Biochemist: The target is a bacterial YbjN domain-containing protein: MSRTVEDVERYLAQLDRTFENDGGTFLLTGREGTPPIALRVDPPVVAVRVAIGPVPSDEAHQLRVLRRLLEYNATDLLHASYGIEDRTIVLSAGLVLDNLDANELEATLADIDLALARHVPTLHDMALH

The starting binder is an antibody Fv: VH: DVQLQESGPSLVKPSQTLSLTCSVTGDFLGYDDVSWIRKFPGNRLEYMGFVQEFGISFYNPSLKSRISITRDTSKNQYYLDLNSVTTEDTATYYCANYDLDYWGQGTLVTVSA VL: DIVLTQSPATLSVTPGNSVSLSCRASQSVKTSLHWYQQKSHESPRLLIKYTSKLASGIPSRFSGSGSGTDFTLSINSVETEDFGMYFCQQSKKLHKTFGGGTKLEIK

This is the structural model for those sequences.
């Protein structure tokens, strides 16, 4: 059974997430100190994306940050991955709408929340120093 | 370090569109979302909204019918357009990051005939 | 909208004395309540984030407390540079809102 925008909205409310919904495009507040999470229902999937920040312009800082992102993808992330879109570092995940339930959404959002809390301070420091 | 700087006209006539630019400089690892906030005479602060890196915007419901916040990734610039202004839109306009940690210096915009 | 009510509207204090400023939310914001200072001709300056976390570069005489709907900013031994406006701001919702402000002035 393919879930709808209304199903996803109900799941987010059940998970006590604060959000705004605009036609199946959701903006969620992150946990304390984390970026907002964009979630788009785009059948047959739900795409979850978080903008982390720009790729550093300094070559040495850029190399260190990009290497660390690849290491995080290999060691710390289960549901999401870092990538680059137009010079922006992005953390993203995808979920299939067919038979989607609140537990699957919760697991993905929890993984993203934990990854952001663990990684963003380190990445921020590496981009500056 | 990160710096934000507002620019645009200081005087706008009623019924016209108020258009401002926020220029962001410096390396900043966090999100690139820029918020707009205004301060009215009498010290009332009003959050206007933000534009997300992926182009998704959130707007204060009281402004939603006449506000647009956009960005140009190639120039690291963010734009505020407020349509159909009245004298009640006279305020100092600030841009800031999403969490409101870093603020521009602000620009006073007067709406007057 | 989450309405933030600050009290008192004006607070007169002699330098060296301590003060507390109140912010009350119309519904729970949990710990997502922040405090700003704004002096004449300056931009707002973050003092306290998430109820009690002192922002970088802010003197330790500033502190914050509270949770849910009732929050307090405390300034121990007010200094002359502390006079100005103080605002609370909530980030529990995407529609961030500010309190009406408390003016701290010399007695």
């Amino acid at each position: 059974m393919s879930r709808t925008v209304e199903d996803v909205e109900r799941y987010l409310a059940q998970l006590d997430r604060t959000f705004e919904n605009d036609g199946g495009t959701f903006l969620l507040t992150g946990r304390e100190g984390t970026p907002p999470i964009a979630l788009r229902v785009d059948p047959p999937v739900v795409a979850v994306r978080v903008a982390i920040g720009p790729v550093p312009s300094d070559e040495a800082h850029q190399l260190r940050v990009l290497r660390r992102l690849l290491e995080y993808n290999a060691t710390d992330l289960l549901h999401a991955s870092y990538g680059i879109e137009d010079r922006t570092i992005v953390l993203s995940a995808g979920l299939v709408l067919d038979n989607l339930d609140a537990n699957e959404l919760e697991a993905t959002l929890a993984d993203i929340d934990l990854a952001l809390a663990r990684h963003v301070p380190t990445l921020h420091d590496m981009a500056l120093h | 370090d990160v710096q934000l700087q507002e620019s645009g006209p200081s005087l706008v006539k009623p019924s016209q569109t108020l258009s401002l630019t926020c220029s962001v400089t410096g390396d900043f690892l966090g999100y690139d979302d820029v918020s707009w906030i205004r301060k009215f005479p009498g010290n009332r602060l009003e959050y206007m909204g933000f534009v997300q890196e992926f182009g998704i915007s959130f707007y204060n419901p009281s402004l939603k019918s006449r506000i647009s916040i956009t960005r140009d990734t190639s120039k690291n610039q963010y734009y505020l357009d407020l349509n159909s202004v009245t004298t009640e839109d006279t305020a100092t306009y600030y841009c800031a990051n999403y969490d409101l940690d870093y603020w521009g210096q602000g620009t006073l915009v007067t709406v007057s005939a | 909208d989450i309405v933030l009510t600050q009290s008192p509207a004006t607070l007169s204090v002699t330098p060296g004395n301590s003060v507390s400023l109140s912010c009350r939310a119309s519904q729970s914001v949990k710990t997502s309540l922040h405090w700003y200072q704004q002096k004449s001709h300056e931009s707002p300056r973050l003092l306290i984030k998430y109820t009690s976390k002192l922002a970088s570069g802010i003197p330790s005489r500033f502190s914050g407390s509270g949770s849910g709907t009732d929050f307090t900013l405390s300034i121990n031994s007010v200094e002359t540079e502390d006079f100005g406006m103080y605002f609370c701001q909530q980030s529990k919702k995407l529609h961030k809102t500010f309190g009406g402000g408390t003016k701290l002035e010399i007695k």

Where does it sit?

Structural biologist: It lies across target strands bearing L27, A51 and V90, the loop from E32 to P36, and the helix bearing H124. Heavy chain (HC) loops meet all three, while the light chain (LC) reaches target D16 to E20, L27, T29, E32 and G33. Numbering is sequential along each chain. All structures and binding changes here are computed, and none is confirmed by measurement. Each variant is compared with the template, the best design so far.

Biochemist: What does HC F28K + LC K53W do?

Structural biologist: Computed binding goes down sharply. HC F28 grazes target G53 and P54, and lysine keeps only the brush with P54. LC W53 lies against target E32, which the lysine only just reached. Losing a positive charge near that glutamate may hurt, as may losing the HC ring, but these light contacts hardly explain so large a drop.

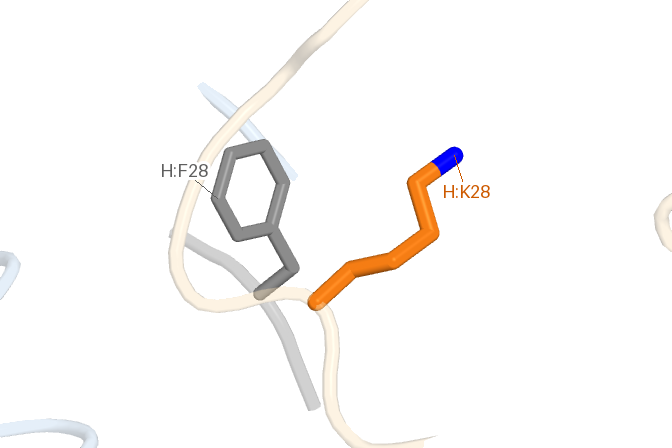
HC F28K has no target residue near enough to draw; close-ups show old side chains in gray, new ones in orange and target residues in blue. These views use one predicted model apiece and draw its polar contacts as dashes; the text goes by what most predictions agree on, which may be fewer bonds.

Biochemist: And HC Y98N + LC Y50E?

Structural biologist: That is a far poorer predicted binder, with no reliable placement on the target. In the template, HC Y98 rests on target P36, while LC Y50 lies against E32 and hydrogen-bonds to the G33 backbone. Both rings leave that loop at once, and a carboxylate may be unwelcome beside E32.

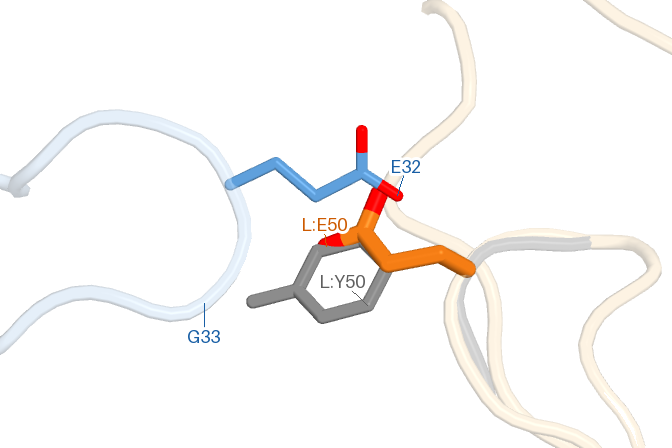
LC Y50E with target E32 and G33, the variant overlaid on the earlier pose.

Biochemist: How does HC F50E fare?

Structural biologist: It is computed to be strongly unfavorable, and the binding geometry becomes uncertain. HC F50 only skims target L27, so direct contact explains little. The ring may support the neighboring binder loops, a job that a charged side chain would do poorly.

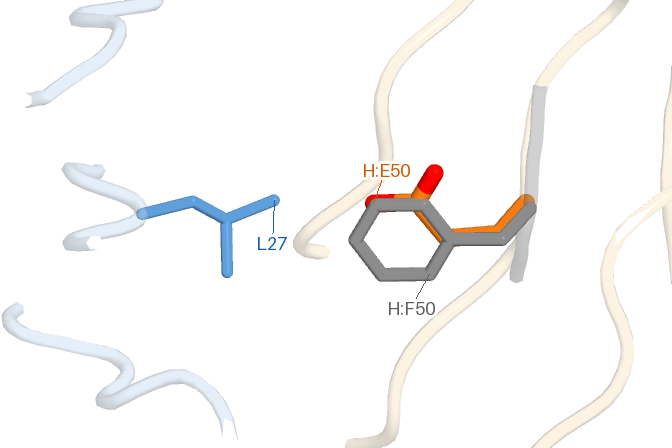
HC F50E with target L27, the variant overlaid on the earlier pose.

Biochemist: What about HC G30Q + F50V?

Structural biologist: Computed binding falls steeply, and no trustworthy pose emerges. HC G30 makes a backbone-to-backbone hydrogen bond with target G53, an approach that may leave little room for a side chain. Valine also removes the ring near target L27, so either replacement could be responsible.

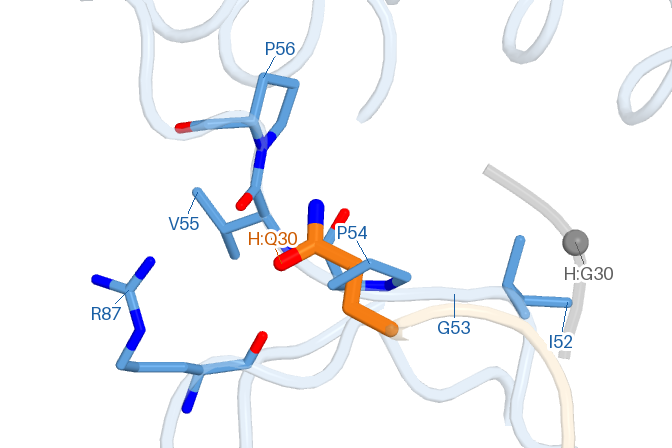
HC G30Q with target I52 to P56 and R87, the variant overlaid on the earlier pose.

Biochemist: What happens with LC K92Y?

Structural biologist: It is a better predicted binder and becomes the template. The lysine's hydrogen bond to target T18 gives way to light tyrosine contact with T18 and T29, and HC Y31 loses its backbone bond to target I52. A neutral ring may suit those threonines, though the contacts don't account for the gain.

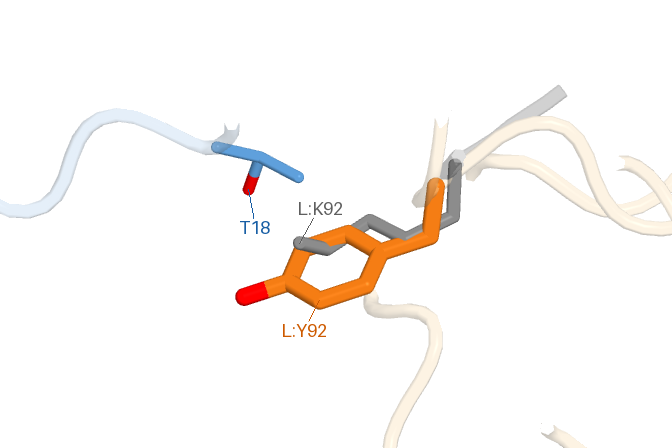
LC K92Y beside target T18.

Biochemist: And HC Q52D?

Structural biologist: Computed binding drops a long way, leaving no dependable pose. HC Q52 sits at the fringe of target L27 and A38. Both are nonpolar, so I infer that a shorter, charged side chain is costly to shield from water there.

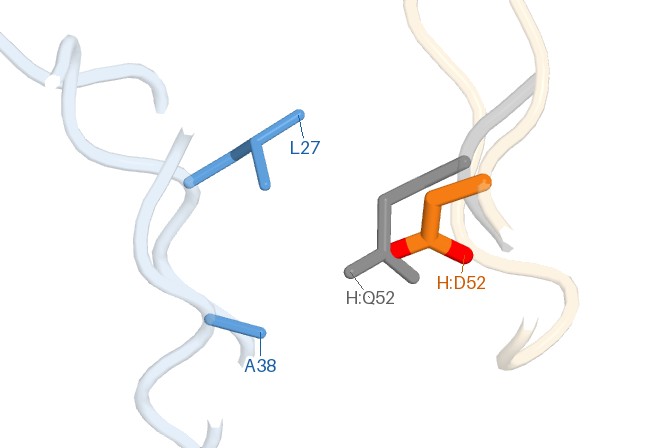
HC Q52D near target L27 and A38.

Biochemist: What comes of HC Y31V + LC K93L?

Structural biologist: Predicted binding is essentially unchanged, so the template stays. HC Y31 has no consistent target contact in this template, whereas valine nestles against P35 and A51. LC 93 goes from resting on target T18 to grazing T18 and T29. The effects may cancel, or both may be small.

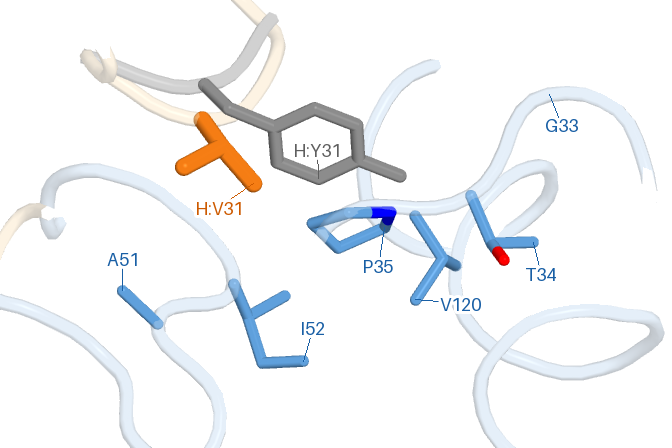
HC Y31V with target G33 to P35, A51, I52 and V120.

Biochemist: What about LC K53R?

Structural biologist: The replacement is computed to be about neutral and is not kept. In this template LC K53 forms a salt bridge with target E32, and arginine preserves it. LC T31 adds a hydrogen bond to E32 without evident benefit. Either positive side chain seems to serve.

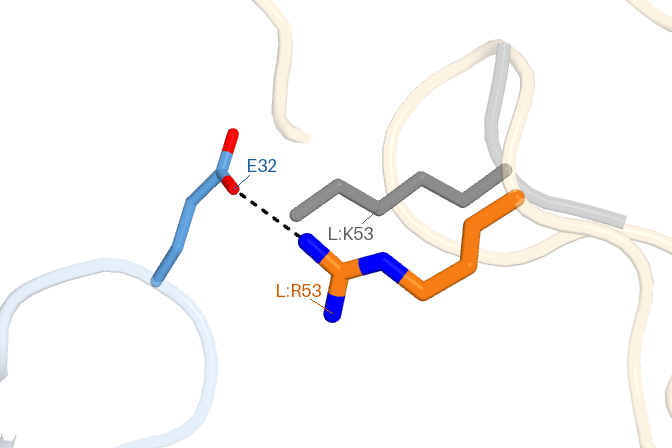
LC K53R beside target E32.

Biochemist: How about HC D32A + F54L?

Structural biologist: Computed binding goes up, and both join the template. HC D32 has no stable target contact, while alanine just reaches G53. Leucine at HC 54 keeps target R49, A51 and V90, giving up A38 and V50 for T88. HC L29 gains packing against target G53 and L123, and HC G30 bonds backbone to backbone with I52, although HC I56 leaves target T25. Shedding a charge and trimming a ring may let the loops settle closer, but neither is isolated.

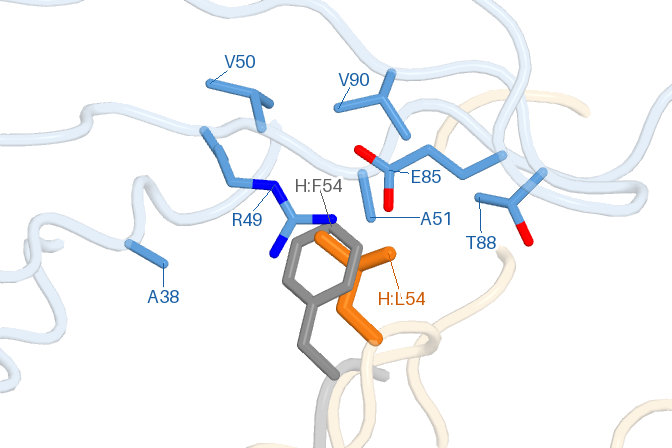
HC F54L with target A38, R49 to A51, E85, T88 and V90.

Biochemist: And HC Y98W + LC H95L?

Structural biologist: This variant is a poorer predicted binder. Tryptophan sits on target P36 just as tyrosine does, and LC 95 makes no lasting target contact with either side chain. The contacts leave the loss unexplained.

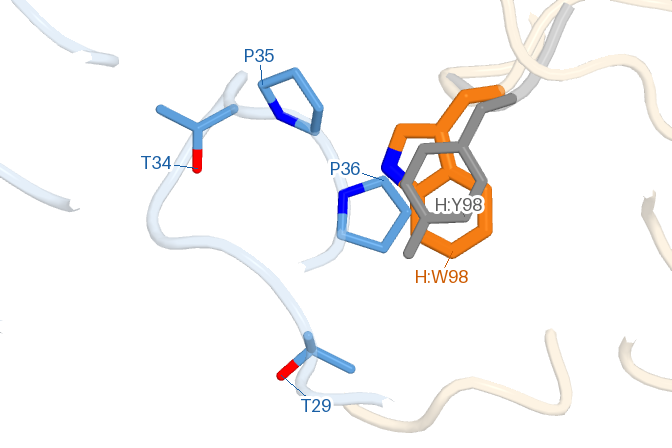
HC Y98W with target T29 and T34 to P36.

Biochemist: What does HC L29F + Y98W give?

Structural biologist: The pair is computed to be unfavorable. HC L29 fits among target I52, G53, L123, H124 and A127, with a backbone hydrogen bond to H124; phenylalanine holds none of these. HC W98 keeps target P36, adds P35 and bonds to the T34 backbone. HC Y31 picks up target P35 and V120, and HC Q52 bonds to the P36 backbone. Those gains apparently cannot make up for the lost grip on the helix.

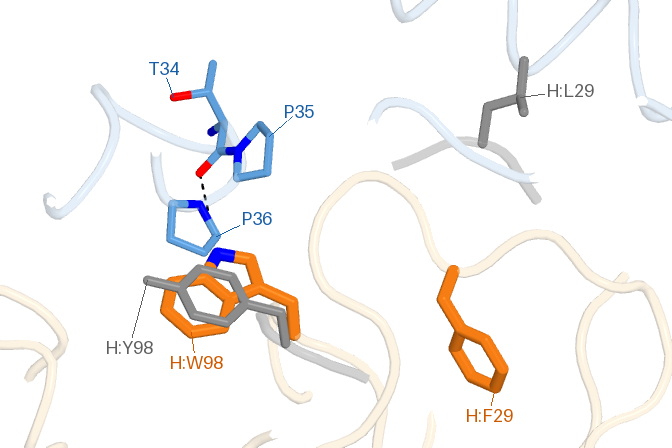
HC L29F + Y98W with target T34 to P36, the old binder overlaid on the new pose.

Biochemist: What about HC E53L + D99N?

Structural biologist: That gives a better predicted binder, which takes over as the template. Leucine at HC 53 keeps the glutamate's contact with target T88 and adds G53. HC D99 only brushes target G33, whereas asparagine presses against it and hydrogen-bonds to its backbone. An amide can donate a hydrogen bond where a carboxylate cannot, and losing two negative charges may suit this acidic target. Their separate shares are unknown.

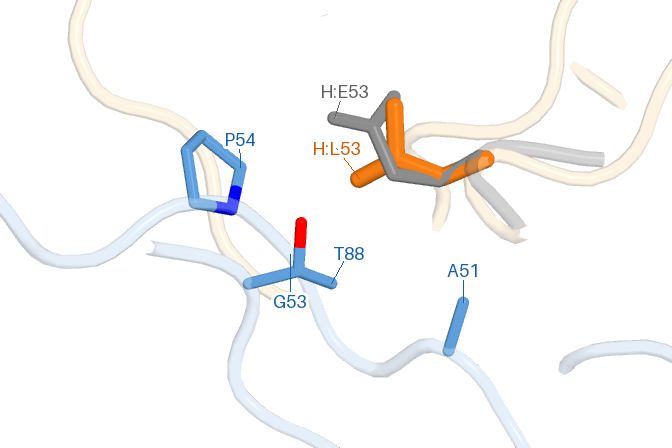
HC E53L with target A51, G53, P54 and T88.

Biochemist: And HC L54Y?

Structural biologist: Computed binding goes down heavily. Tyrosine hydrogen-bonds to target R49 and E85 but abandons the leucine's packing on A51 and V90, and HC L53 loses target G53. Since phenylalanine also reaches A51 and V90, I suspect the hydroxyl, which may draw the ring off that nonpolar patch. New hydrogen bonds need not repay lost packing.

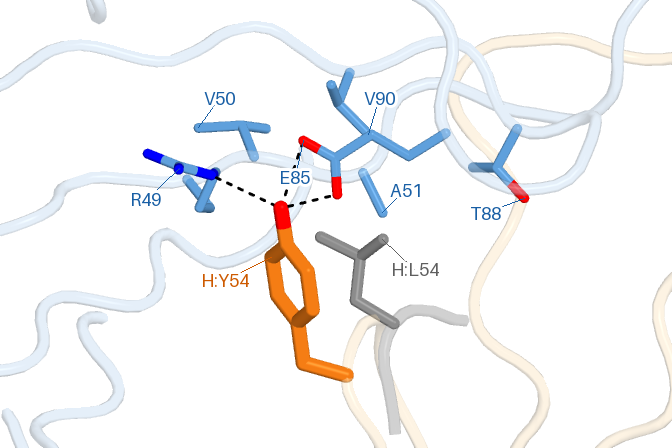
HC L54Y with target R49 to A51, E85, T88 and V90.

Biochemist: How does HC L29F + Y98W behave on the current template?

Structural biologist: It is again a poorer predicted binder. This time HC F29 stays in contact, holding target G53, I89, L123 and H124 and adding I52, but it loses V65, A127 and the backbone bond to H124. HC W98 simply retains target P36. HC D27 trades a bond to the target S57 backbone for contact with L128. Leucine probably fits the pocket better, though tryptophan, present in each of these declines, could also contribute.

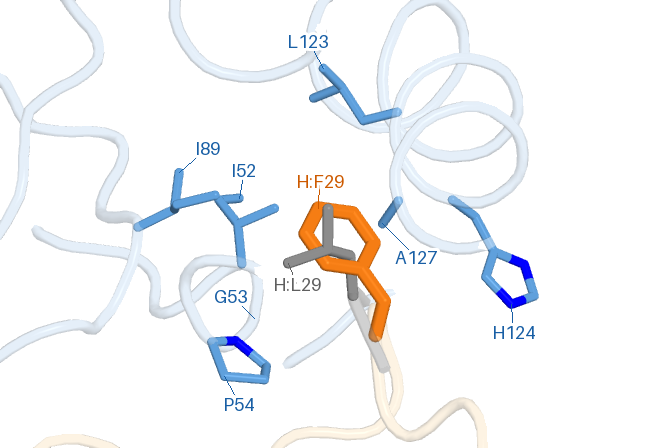
HC L29F with target I52 to P54, I89, L123, H124 and A127.

Biochemist: What does LC K93T do?

Structural biologist: Computed binding holds about level, and the lysine stays. It skims target T18 and T29 here, while threonine settles against T18 alone. Together with the earlier leucine, this suggests a tolerant position.

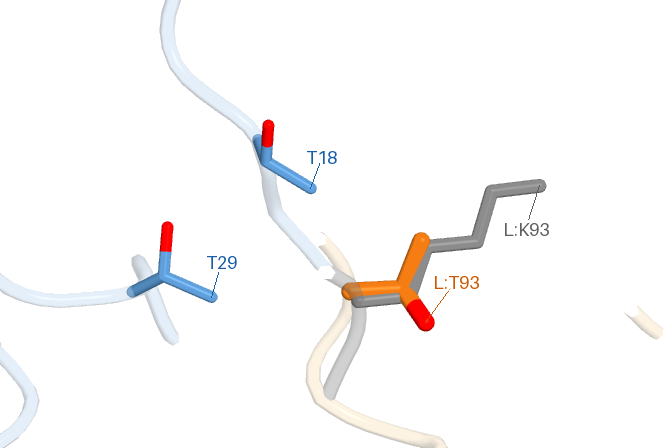
LC K93T near target T18 and T29.

Biochemist: And HC G30E + F50H?

Structural biologist: They are computed to be highly unfavorable. HC 30 loses its backbone bond to target I52, and the glutamate merely grazes I52, V120 and H124. Histidine at HC 50 lacks the phenylalanine's contact with target P36. HC L29 also loses its bond to target H124, and a new salt bridge from HC K64 to target D22 does not compensate. Crowding at HC 30 is plausible, but both replacements tried there come with a change at HC 50.

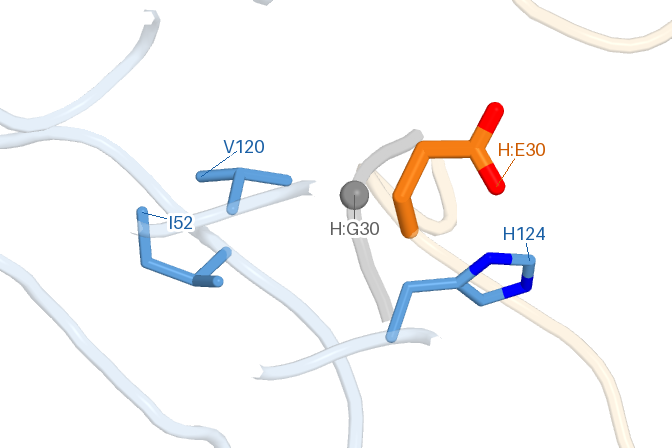
HC G30E with target I52, V120 and H124.

Biochemist: Which design is best overall?

Structural biologist: The one with HC D32A + E53L + F54L + D99N and LC K92Y. It is a far better predicted binder than the start, with a confidently modelled interface: VH: DVQLQESGPSLVKPSQTLSLTCSVTGDFLGYADVSWIRKFPGNRLEYMGFVQLLGISFYNPSLKSRISITRDTSKNQYYLDLNSVTTEDTATYYCANYNLDYWGQGTLVTVSA VL: DIVLTQSPATLSVTPGNSVSLSCRASQSVKTSLHWYQQKSHESPRLLIKYTSKLASGIPSRFSGSGSGTDFTLSINSVETEDFGMYFCQQSYKLHKTFGGGTKLEIK

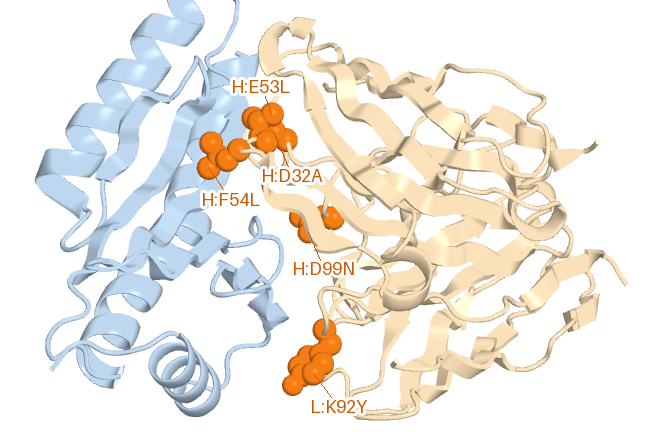
The final complex, with the target pale blue, the binder pale orange and side chains that differ from the start as orange spheres.

Biochemist: So what does this target want from a binder?

Structural biologist: The predictions favor a close, largely nonpolar HC surface secured by backbone hydrogen bonds. Leucine at HC 29 fills the space between target I89 and the H124 helix, and glycine at HC 30 meets the I52 backbone. Leucines at HC 53 and 54 cover target T88, A51 and V90. HC F50 and Y98 put rings against target P36, while HC N99 and LC Y50 bond to the G33 backbone. Lysine or arginine at LC 53 pairs with target E32, and tyrosine is preferred over lysine at LC 92. The best design also has neutral residues in place of the acids at HC 32, 53 and 99, although these changes all come in pairs.

The clearest things to avoid are glutamate at HC 50, aspartate at HC 52 and tyrosine at HC 54. On evidence from paired replacements only, the predictions also disfavor a side chain at HC 30, phenylalanine at HC 29 and tryptophan at HC 98.